# Designing a minibinder against a Rotaria sordida GST domain protein

A phenylalanine sits amid the helices of this site, with nonpolar neighbours beside it and charged side chains around the rim. It belongs to the target, a GST C-terminal domain-containing protein from Rotaria sordida.

Target sequence: MGTTPQEEALVMMLCEEAHDVRAKFRALCNKPNGGSDAEKNEFLATVLGVFFKQLDALLSKQNRKFAVSDEPTVADFLLYEYIDYCLSFDDEHKLLEQYPNVQQLLQQIQELPELKEYIATTHAQVPINIKSAKFGATVIKQK

Starting minibinder, 64 residues: GFNFSADDDYSDEEIIRIVYYVFGPTGVPVFLKSIDDDGDREFLIYAMKARAKKKNRERREALR

Predicted structure:
């Protein structure tokens, strides 16, 4: 409910960072072939990896249940959604496994009672990008 | 598609009021930017509606 000015500033900062990461991911997904392996690896090493390092460090310094507070904020939902989309490039989550606090945050959001079933069923069947994208315009199915 | 449940009573115009209710005025511009940028709005809109329903239930019980 009520948040402090410091918490509100952190929410805004995290959301802007998430928007920037998602925009770069989206631009890559719109390239011919949906991004080469080299382009995906560069994204993981520079854009997503730098973001994970910064986010993990922030999370490790606080004892809050979520990114800003003991209750979810809009930042937590945006972080979950956008990181989940970017992880489509992270084979077997090899990058994510290096950042345990980020991994824990995603798990906590995924396990929220009001979202758990939606994430596992309905959301899993929604494409991550619009129909014009070269990657993610259809549901990504792994065997 | 997999849009909002038919069980939801809220229109698109009401969603902004819900965001304000759930996350306060700082949440509104963040939410609007997110839904304007691409087709990512299904998850975020669902999450906000679900949080609003939970908060309404808790508020009703607190007012008994």
């Amino acid at each position: 409910m009520g948040t402090t000015p410091q918490e509100e500033a952190l929410v805004m900062m995290l959301c802007e960072e998430a928007h920037d990461v998602r925009a770069k991911f989206r631009a890559l997904c719109n390239k011919p072939n949906g991004g080469s392996d080299a382009e995906k690896n560069e994204f993981l090493a520079t854009v997503l990896g730098v973001f994970f390092k910064q986010l993990d460090a922030l999370l490790s310094k606080q004892n809050r249940k979520f990114a800003v507070s003991d209750e979810p904020t809009v930042a937590d939902f945006l972080l979950y959604e956008y990181i989940d989309y970017c992880l489509s490039f992270d084979d077997e989550h090899k990058l994510l496994e290096q950042y345990p606090n980020v991994q824990q945050l995603l798990q906590q959001i995924q396990e929220l009672p009001e979202l758990k079933e939606y994430i596992a069923t309905t959301h899993a069947q929604v494409p991550i990008n619009i129909k014009s994208a070269k990657f993610g315009a259809t549901v990504i199915k792994q065997k | 598609g997999f849009n909002f449940s038919a069980d939801d009573d809220y229109s698109d115009e009401e969603i902004i009021r819900i965001v304000y209710y759930v996350f306060g005025p700082t949440g509104v511009p963040v939410f609007l930017k997110s839904i304007d940028d691409d087709g990512d709005r299904e998850f975020l809109i669902y999450a906000m509606k679900a949080r609003a329903k939970k908060k309404n239930r808790e508020r009703r019980e607190a007012l008994r």

The binder's first and third helices meet over that residue, target Phe77. Its second helix runs along target Met12, Cys15 and His19, and the acidic loop that follows faces target Arg22 and Arg26.

All structures, and the effect of every sequence change, are inferred from computer predictions, not measured. Each design makes substitutions in the parent sequence, meaning the best binder so far.

1. Is the binder any worse after Thr26 to Val and Glu42 to Pro? No, it is predicted to bind better, and both substitutions are kept. In the second helix, Val26 trades a hydroxyl for a methyl and extends its reach from target Met12 to Glu8 and Val11. Pro42 retains the contacts with target Tyr118 and Val126 and may steady the start of the third helix. Either substitution could explain the gain.

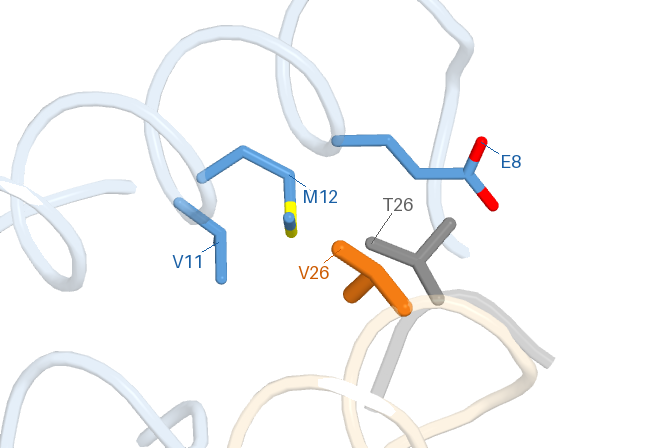
Thr26 to Val beside target Glu8, Val11 and Met12, with the old side chain gray, the new one orange and target residues blue. In every panel, a dashed line is a polar contact in that particular model; the text goes by what most predictions agree on, which may be fewer bonds.

2. How does Phe43 to His with Arg51 to Lys stack up against the parent sequence? Far behind in predicted binding, so the parent stays. Binder Phe43 normally nestles among target Phe77, Tyr80, Tyr118 and Ile119, while Arg51 pairs with target Glu71 and Glu114. The new binder cannot be placed reliably. A more polar ring and a shorter cation may both fit poorly.

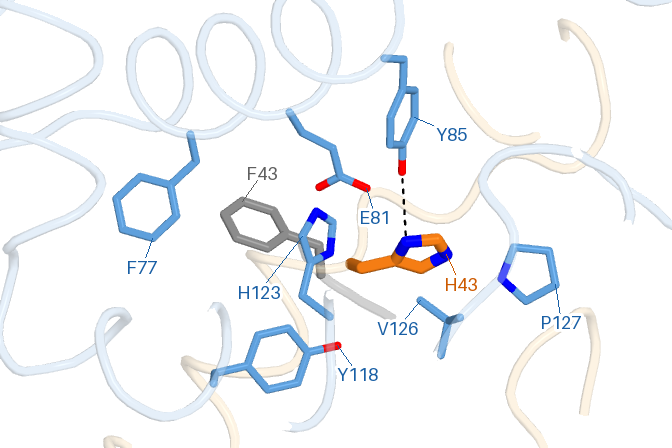
Phe43 to His, with target Phe77, Glu81, Tyr118 and His123.

3. Is there any binding penalty from Arg41 to Ile? None; the prediction is a large bonus, and Ile41 is carried forward. This loop arginine bonds with target Glu81 and Tyr85 but lies near the positive target Arg22. Isoleucine only grazes target Glu81 and Tyr82, so relief of charge repulsion is a plausible cause. Binder Phe31 and Phe43 also gain contacts.

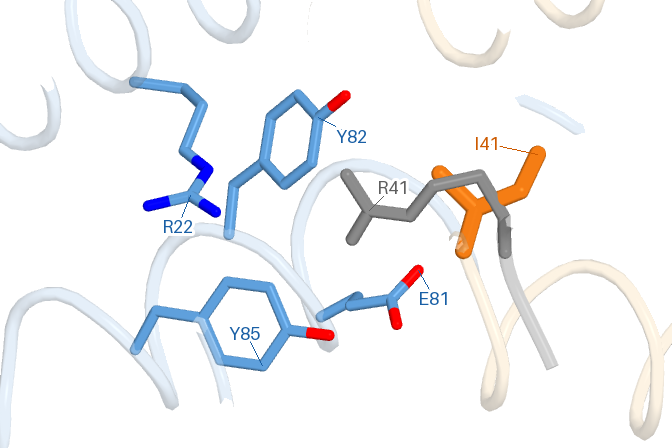
Arg41 to Ile, with target Arg22, Glu81, Tyr82 and Tyr85.

4. Should you prioritize a design with Ser34 to Ala and Phe43 to Asp? No, expected binding falls sharply. Ala34 gives up serine's hydrogen bonds to target His19 and Tyr82. Asp43 finds hydrogen bonds to target Tyr118 and His123, but abandons target Phe77 and Tyr80 and puts negative charge near target Glu81 and Asp84, probably a poor trade.

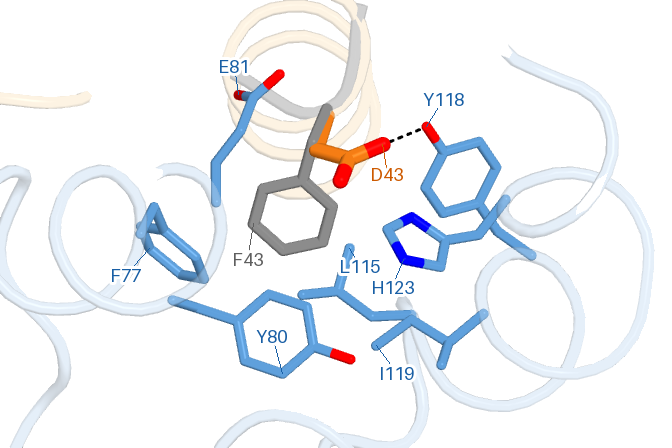
Phe43 to Asp, with target Phe77, Tyr80, Glu81 and Tyr118.

5. Would you call Phe31 to Ile with Ala47 to Pro beneficial, detrimental or neutral? Strongly detrimental, by prediction. Ile31 still touches target Val74, but Pro47 exchanges target Phe77 for Tyr118. The binder shifts, and its Phe43 leaves target Phe77 and Tyr80. Proline lacks a backbone hydrogen bond donor and may distort the third helix from within.

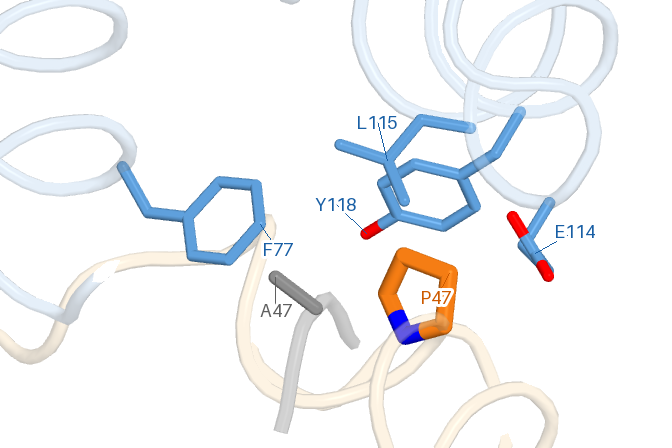
Ala47 to Pro, with target Phe77, Leu115 and Tyr118.

6. Does the binder fare worse with Val26 to Thr and Lys33 to Ser? Yes, modelled binding is far worse. Position 26 lets go of target Glu8, Val11 and Met12, and position 33 of target His19, as the binder moves. A more polar residue at one site and a shorter one at the other may together loosen the second helix.

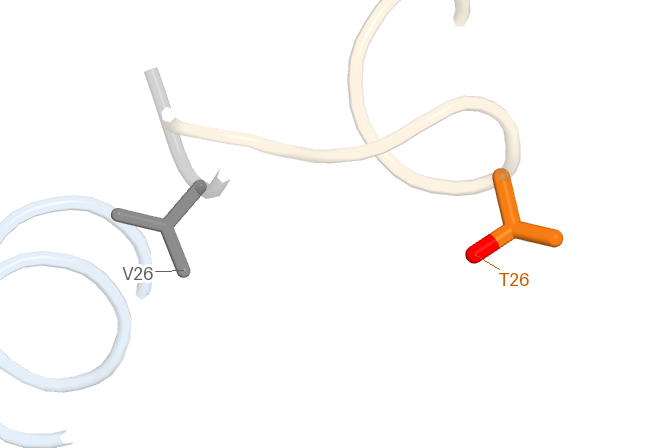
Val26 to Thr, with the old binder laid onto the new pose and no target residue near enough to draw.

7. Where does Val26 to Thr with Pro42 to Asp stand against the parent sequence? Far behind it in the prediction. Thr26 keeps target Val11 and Met12 but loses Glu8, and Asp42 merely brushes target Val126, where proline rests. The recurrence of Thr26 in a losing design suggests a nonpolar preference there, though it is never tested alone.

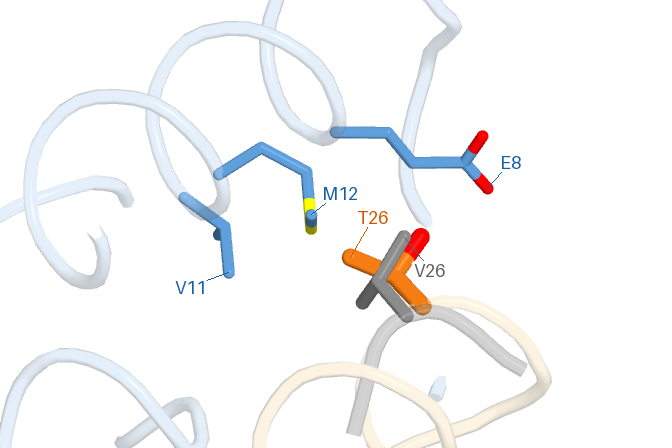
Val26 to Thr, with target Glu8, Val11 and Met12.

8. Do Val26 to Ile and Leu44 to Phe cost any binding? The prediction shows neither a real cost nor a bonus, so the parent stays. Ile26 keeps valine's partners. Phe44, in the third helix, covers target Phe77 and Leu78 as leucine does and adds target Val74, which binder Phe31 loses. Both positions seem to tolerate larger nonpolar groups.

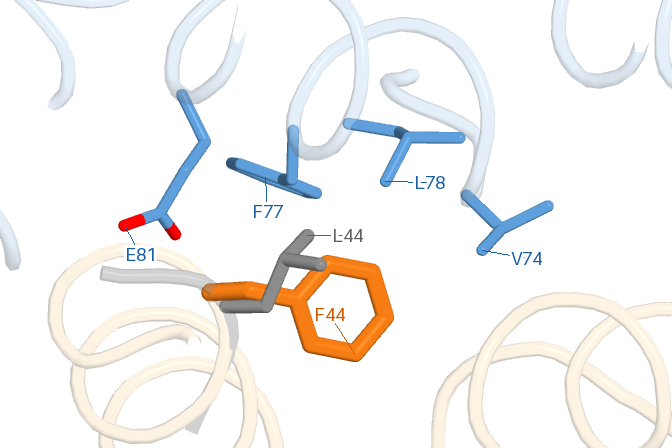
Leu44 to Phe, with target Val74, Phe77, Leu78 and Glu81.

9. Does Ile41 to Tyr deserve priority when choosing binders to make? No, predicted binding falls. Like isoleucine, tyrosine only skims the target near Glu81, but binder Asp38 now loses its salt bridge to target Arg22 and its hydrogen bond to target Tyr82. The bulky ring may unsettle the loop.

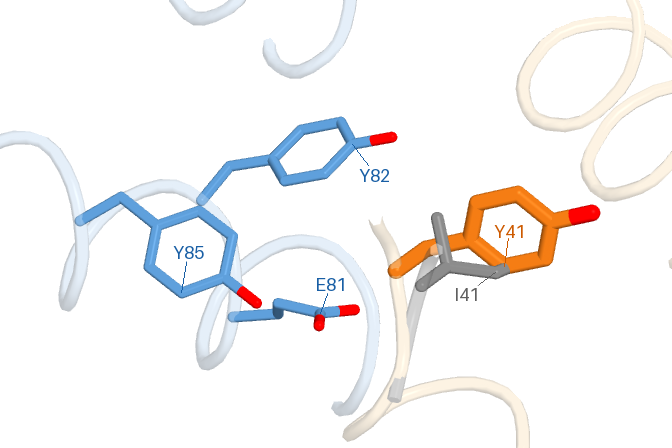
Ile41 to Tyr, with target Glu81, Tyr82 and Tyr85.

10. Is Lys33 to Arg with Leu44 to Lys helpful, harmful or neutral? Very harmful to computed binding. In the parent sequence, Lys33 lies against target His19, and Leu44 against target Phe77 and Leu78. No dependable arrangement emerges for the new design, but burying lysine's charge on that nonpolar patch would probably be costly.

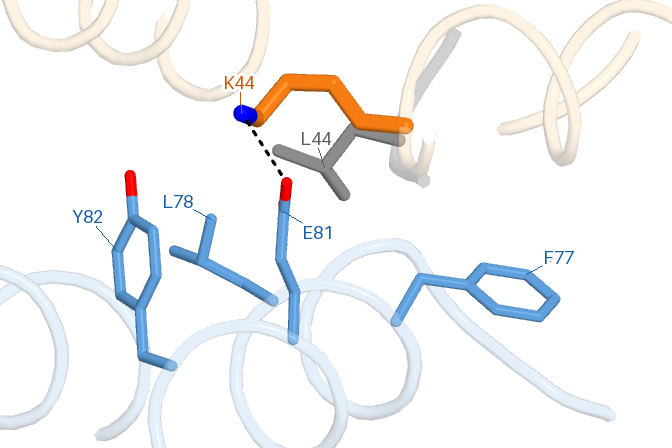
Leu44 to Lys, with target Phe77, Leu78, Glu81 and Tyr82.

11. Is binding weaker after Asp8 to Ala and Asp40 to Asn? No, it is predicted to be stronger, and both substitutions join the parent sequence. Loop position 8 has no lasting target contact either way. Asp40 has by now lost its starting salt bridges, whereas Asn40 hydrogen bonds to the backbone of target Ile128. An amide can donate as well as accept such bonds, which may help, although Ala8 could contribute indirectly.

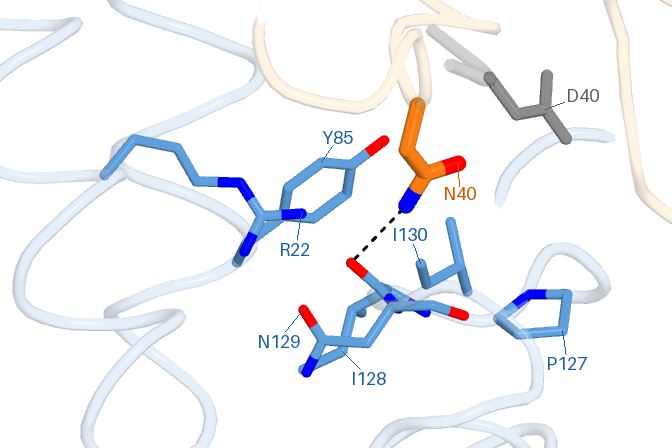
Asp40 to Asn, with target Arg22, Tyr85 and Ile128.

12. How does Asp37 to Glu with Arg51 to Met compare with the parent sequence? Roughly level in predicted binding, and neither is kept. Met51 still lies against target Phe77 and Glu114 but forfeits arginine's salt bridges. Glu37 makes a backbone hydrogen bond with target Arg26, which aspartate hardly reaches. Either those bridges matter little or gains elsewhere offset them.

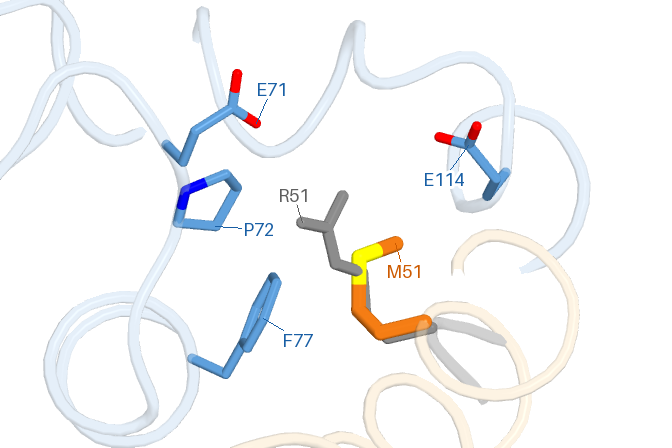
Arg51 to Met, with target Glu71, Pro72, Phe77 and Glu114.

13. Does Gly27 to Leu carry a binding penalty? Yes, a large one is predicted. Glycine, in the second helix, scarcely meets target Val74. Leucine reaches target Met12, but binder Phe23, Val26 and Val30 lose target Phe77, Val11 and Val74 respectively. Having no side chain here probably lets the helix sit close.

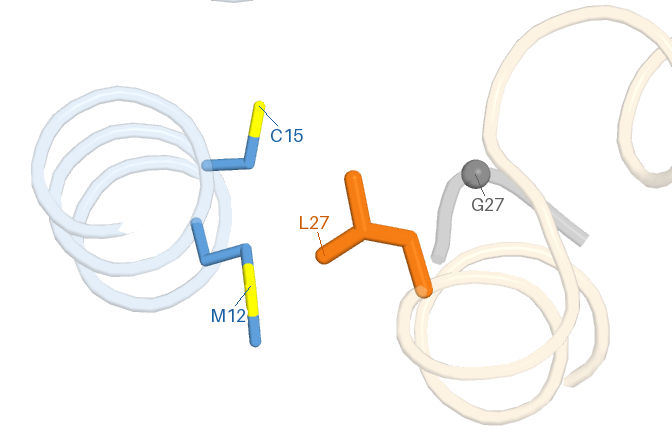
Gly27 to Leu near target Met12 and Cys15, with the old binder laid onto the new pose.

14. Would you move Phe31 to Ser up the list of designs to make? No, expected binding drops steeply. The ring rests on target Val74, while serine finds no stable partner. The binder shifts, and its Phe23 leaves target Thr73 and Phe77. Nonpolar bulk at position 31 may brace the surrounding interface.

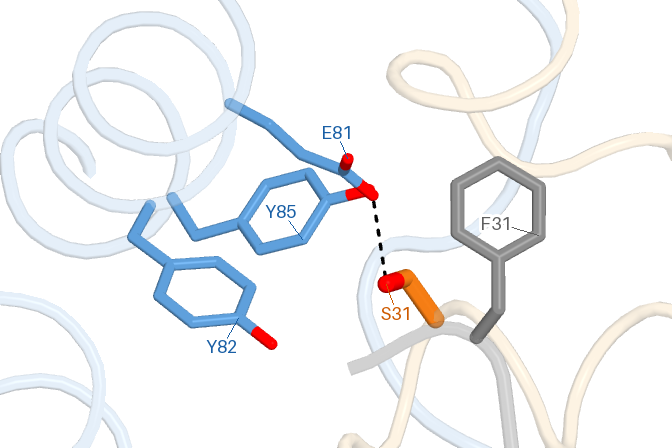
Phe31 to Ser with target Glu81, Tyr82 and Tyr85, the old binder overlaid on the new pose.

15. Which word fits Pro25 to Gln with Arg51 to Trp: beneficial, detrimental or neutral? Detrimental, by a wide predicted margin. Gln25 gains target Met12 and Trp51 gains target Leu112, but arginine's salt bridges vanish and the binder shifts, pulling its Phe23 off target Thr73, Val74 and Phe77. Tryptophan's bulk or the loss of proline's rigidity could be responsible.

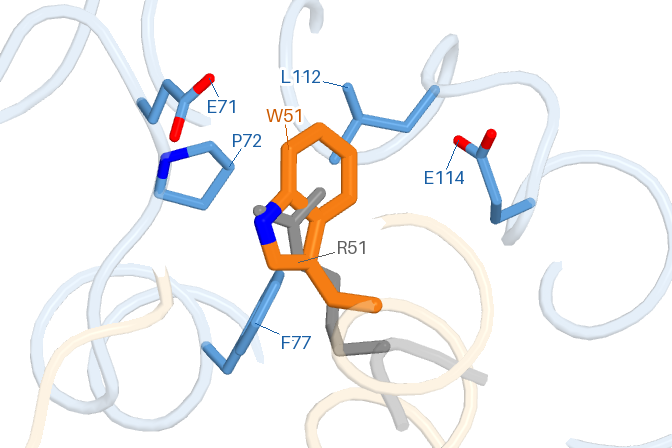
Arg51 to Trp, with target Pro72, Phe77, Leu112 and Glu114.

16. Is this a poorer binder with Phe23 to Gly and Ile41 to Lys? Yes, much poorer in the prediction. Gly23 removes the first helix's grip on target Thr73, Val74 and Phe77. Lys41 still meets target Tyr82 but returns positive charge to the vicinity of target Arg22. Both plausibly hurt.

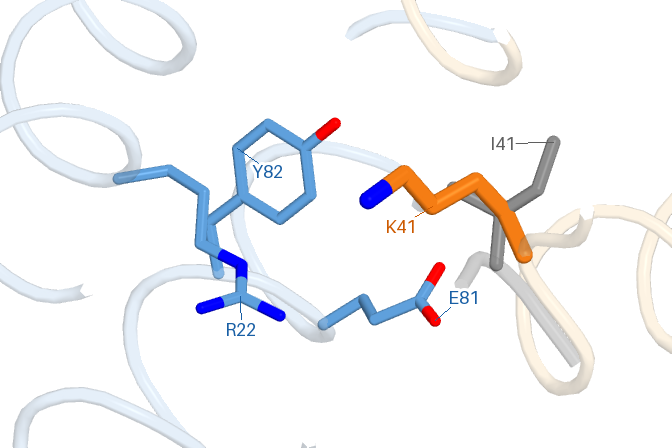
Ile41 to Lys, with target Arg22, Glu81 and Tyr82.

17. How does Lys33 to Arg alone measure up to the parent sequence? About level in modelled binding, so lysine stays. Arginine keeps the contact with target His19 and adds a salt bridge to target Asp20, with no evident benefit. This points to Lys44 as the likelier cause of the loss in design 10.

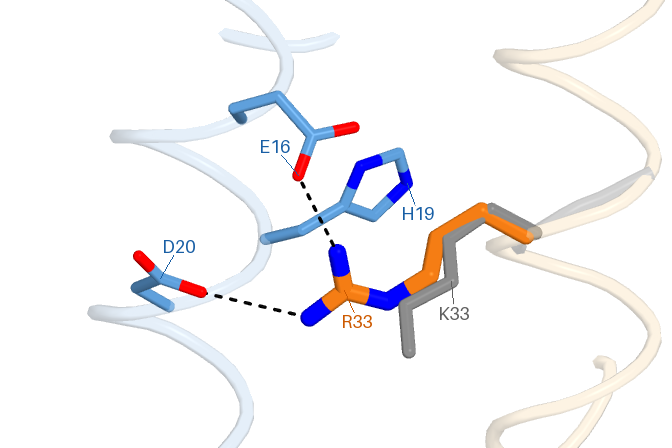
Lys33 to Arg, with target Glu16, His19 and Asp20.

18. Is there a binding cost to Gly24 to Leu? Yes, the computed cost is large. Neither residue holds a target contact, so direct interactions do not explain it. The binder shifts, and its Phe23 loses target Thr73 and Phe77. The turn between its first two helices may need a backbone shape that glycine adopts easily.

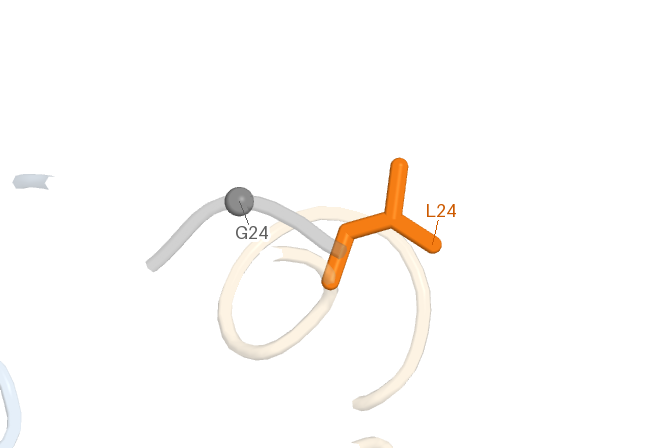
Gly24 to Leu, with the old binder overlaid on the new pose and no target residue near enough to draw.

Design 11 is the best overall. It carries Asp8 to Ala, Thr26 to Val, Asp40 to Asn, Arg41 to Ile and Glu42 to Pro, and is predicted to bind far better than the start, with a confidently modelled interface.

Final sequence: GFNFSADADYSDEEIIRIVYYVFGPVGVPVFLKSIDDDGNIPFLIYAMKARAKKKNRERREALR

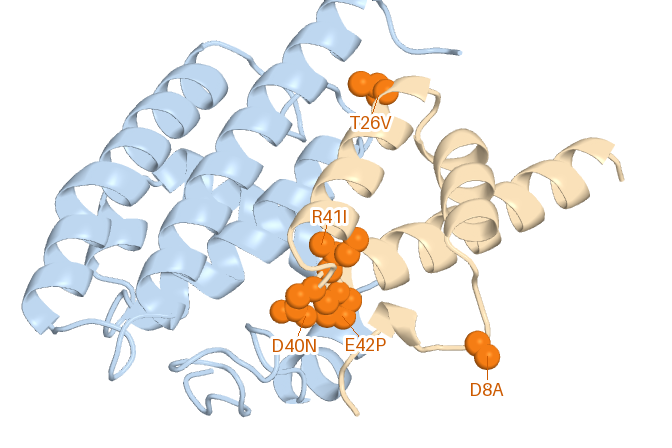
The whole final complex, with the target pale blue, the binder pale orange and side chains that differ from the start as orange spheres.

The predictions favor a nonpolar core over target Val74, Phe77 and Leu78: aromatic rings at binder positions 23, 31 and 43, leucine or phenylalanine at 44, and a small alanine at 47. They also favor valine or isoleucine at binder position 26, against target Val11 and Met12, and proline at binder position 42. Many of these preferences rest on paired substitutions and remain tentative.

In the binder's loop, the clearest gain comes from uncharged isoleucine at 41, and the best design has asparagine at 40 bonding to the target backbone. Binder Ser34, Asp38 and Arg51 supply polar contacts around the rim, though extra salt bridges do not reliably improve predicted binding.

The predictions discourage charged or polar residues in the binder's core, positive charge at position 41 near target Arg22, proline inside the third helix, and bulky replacements for the glycines at 24 and 27.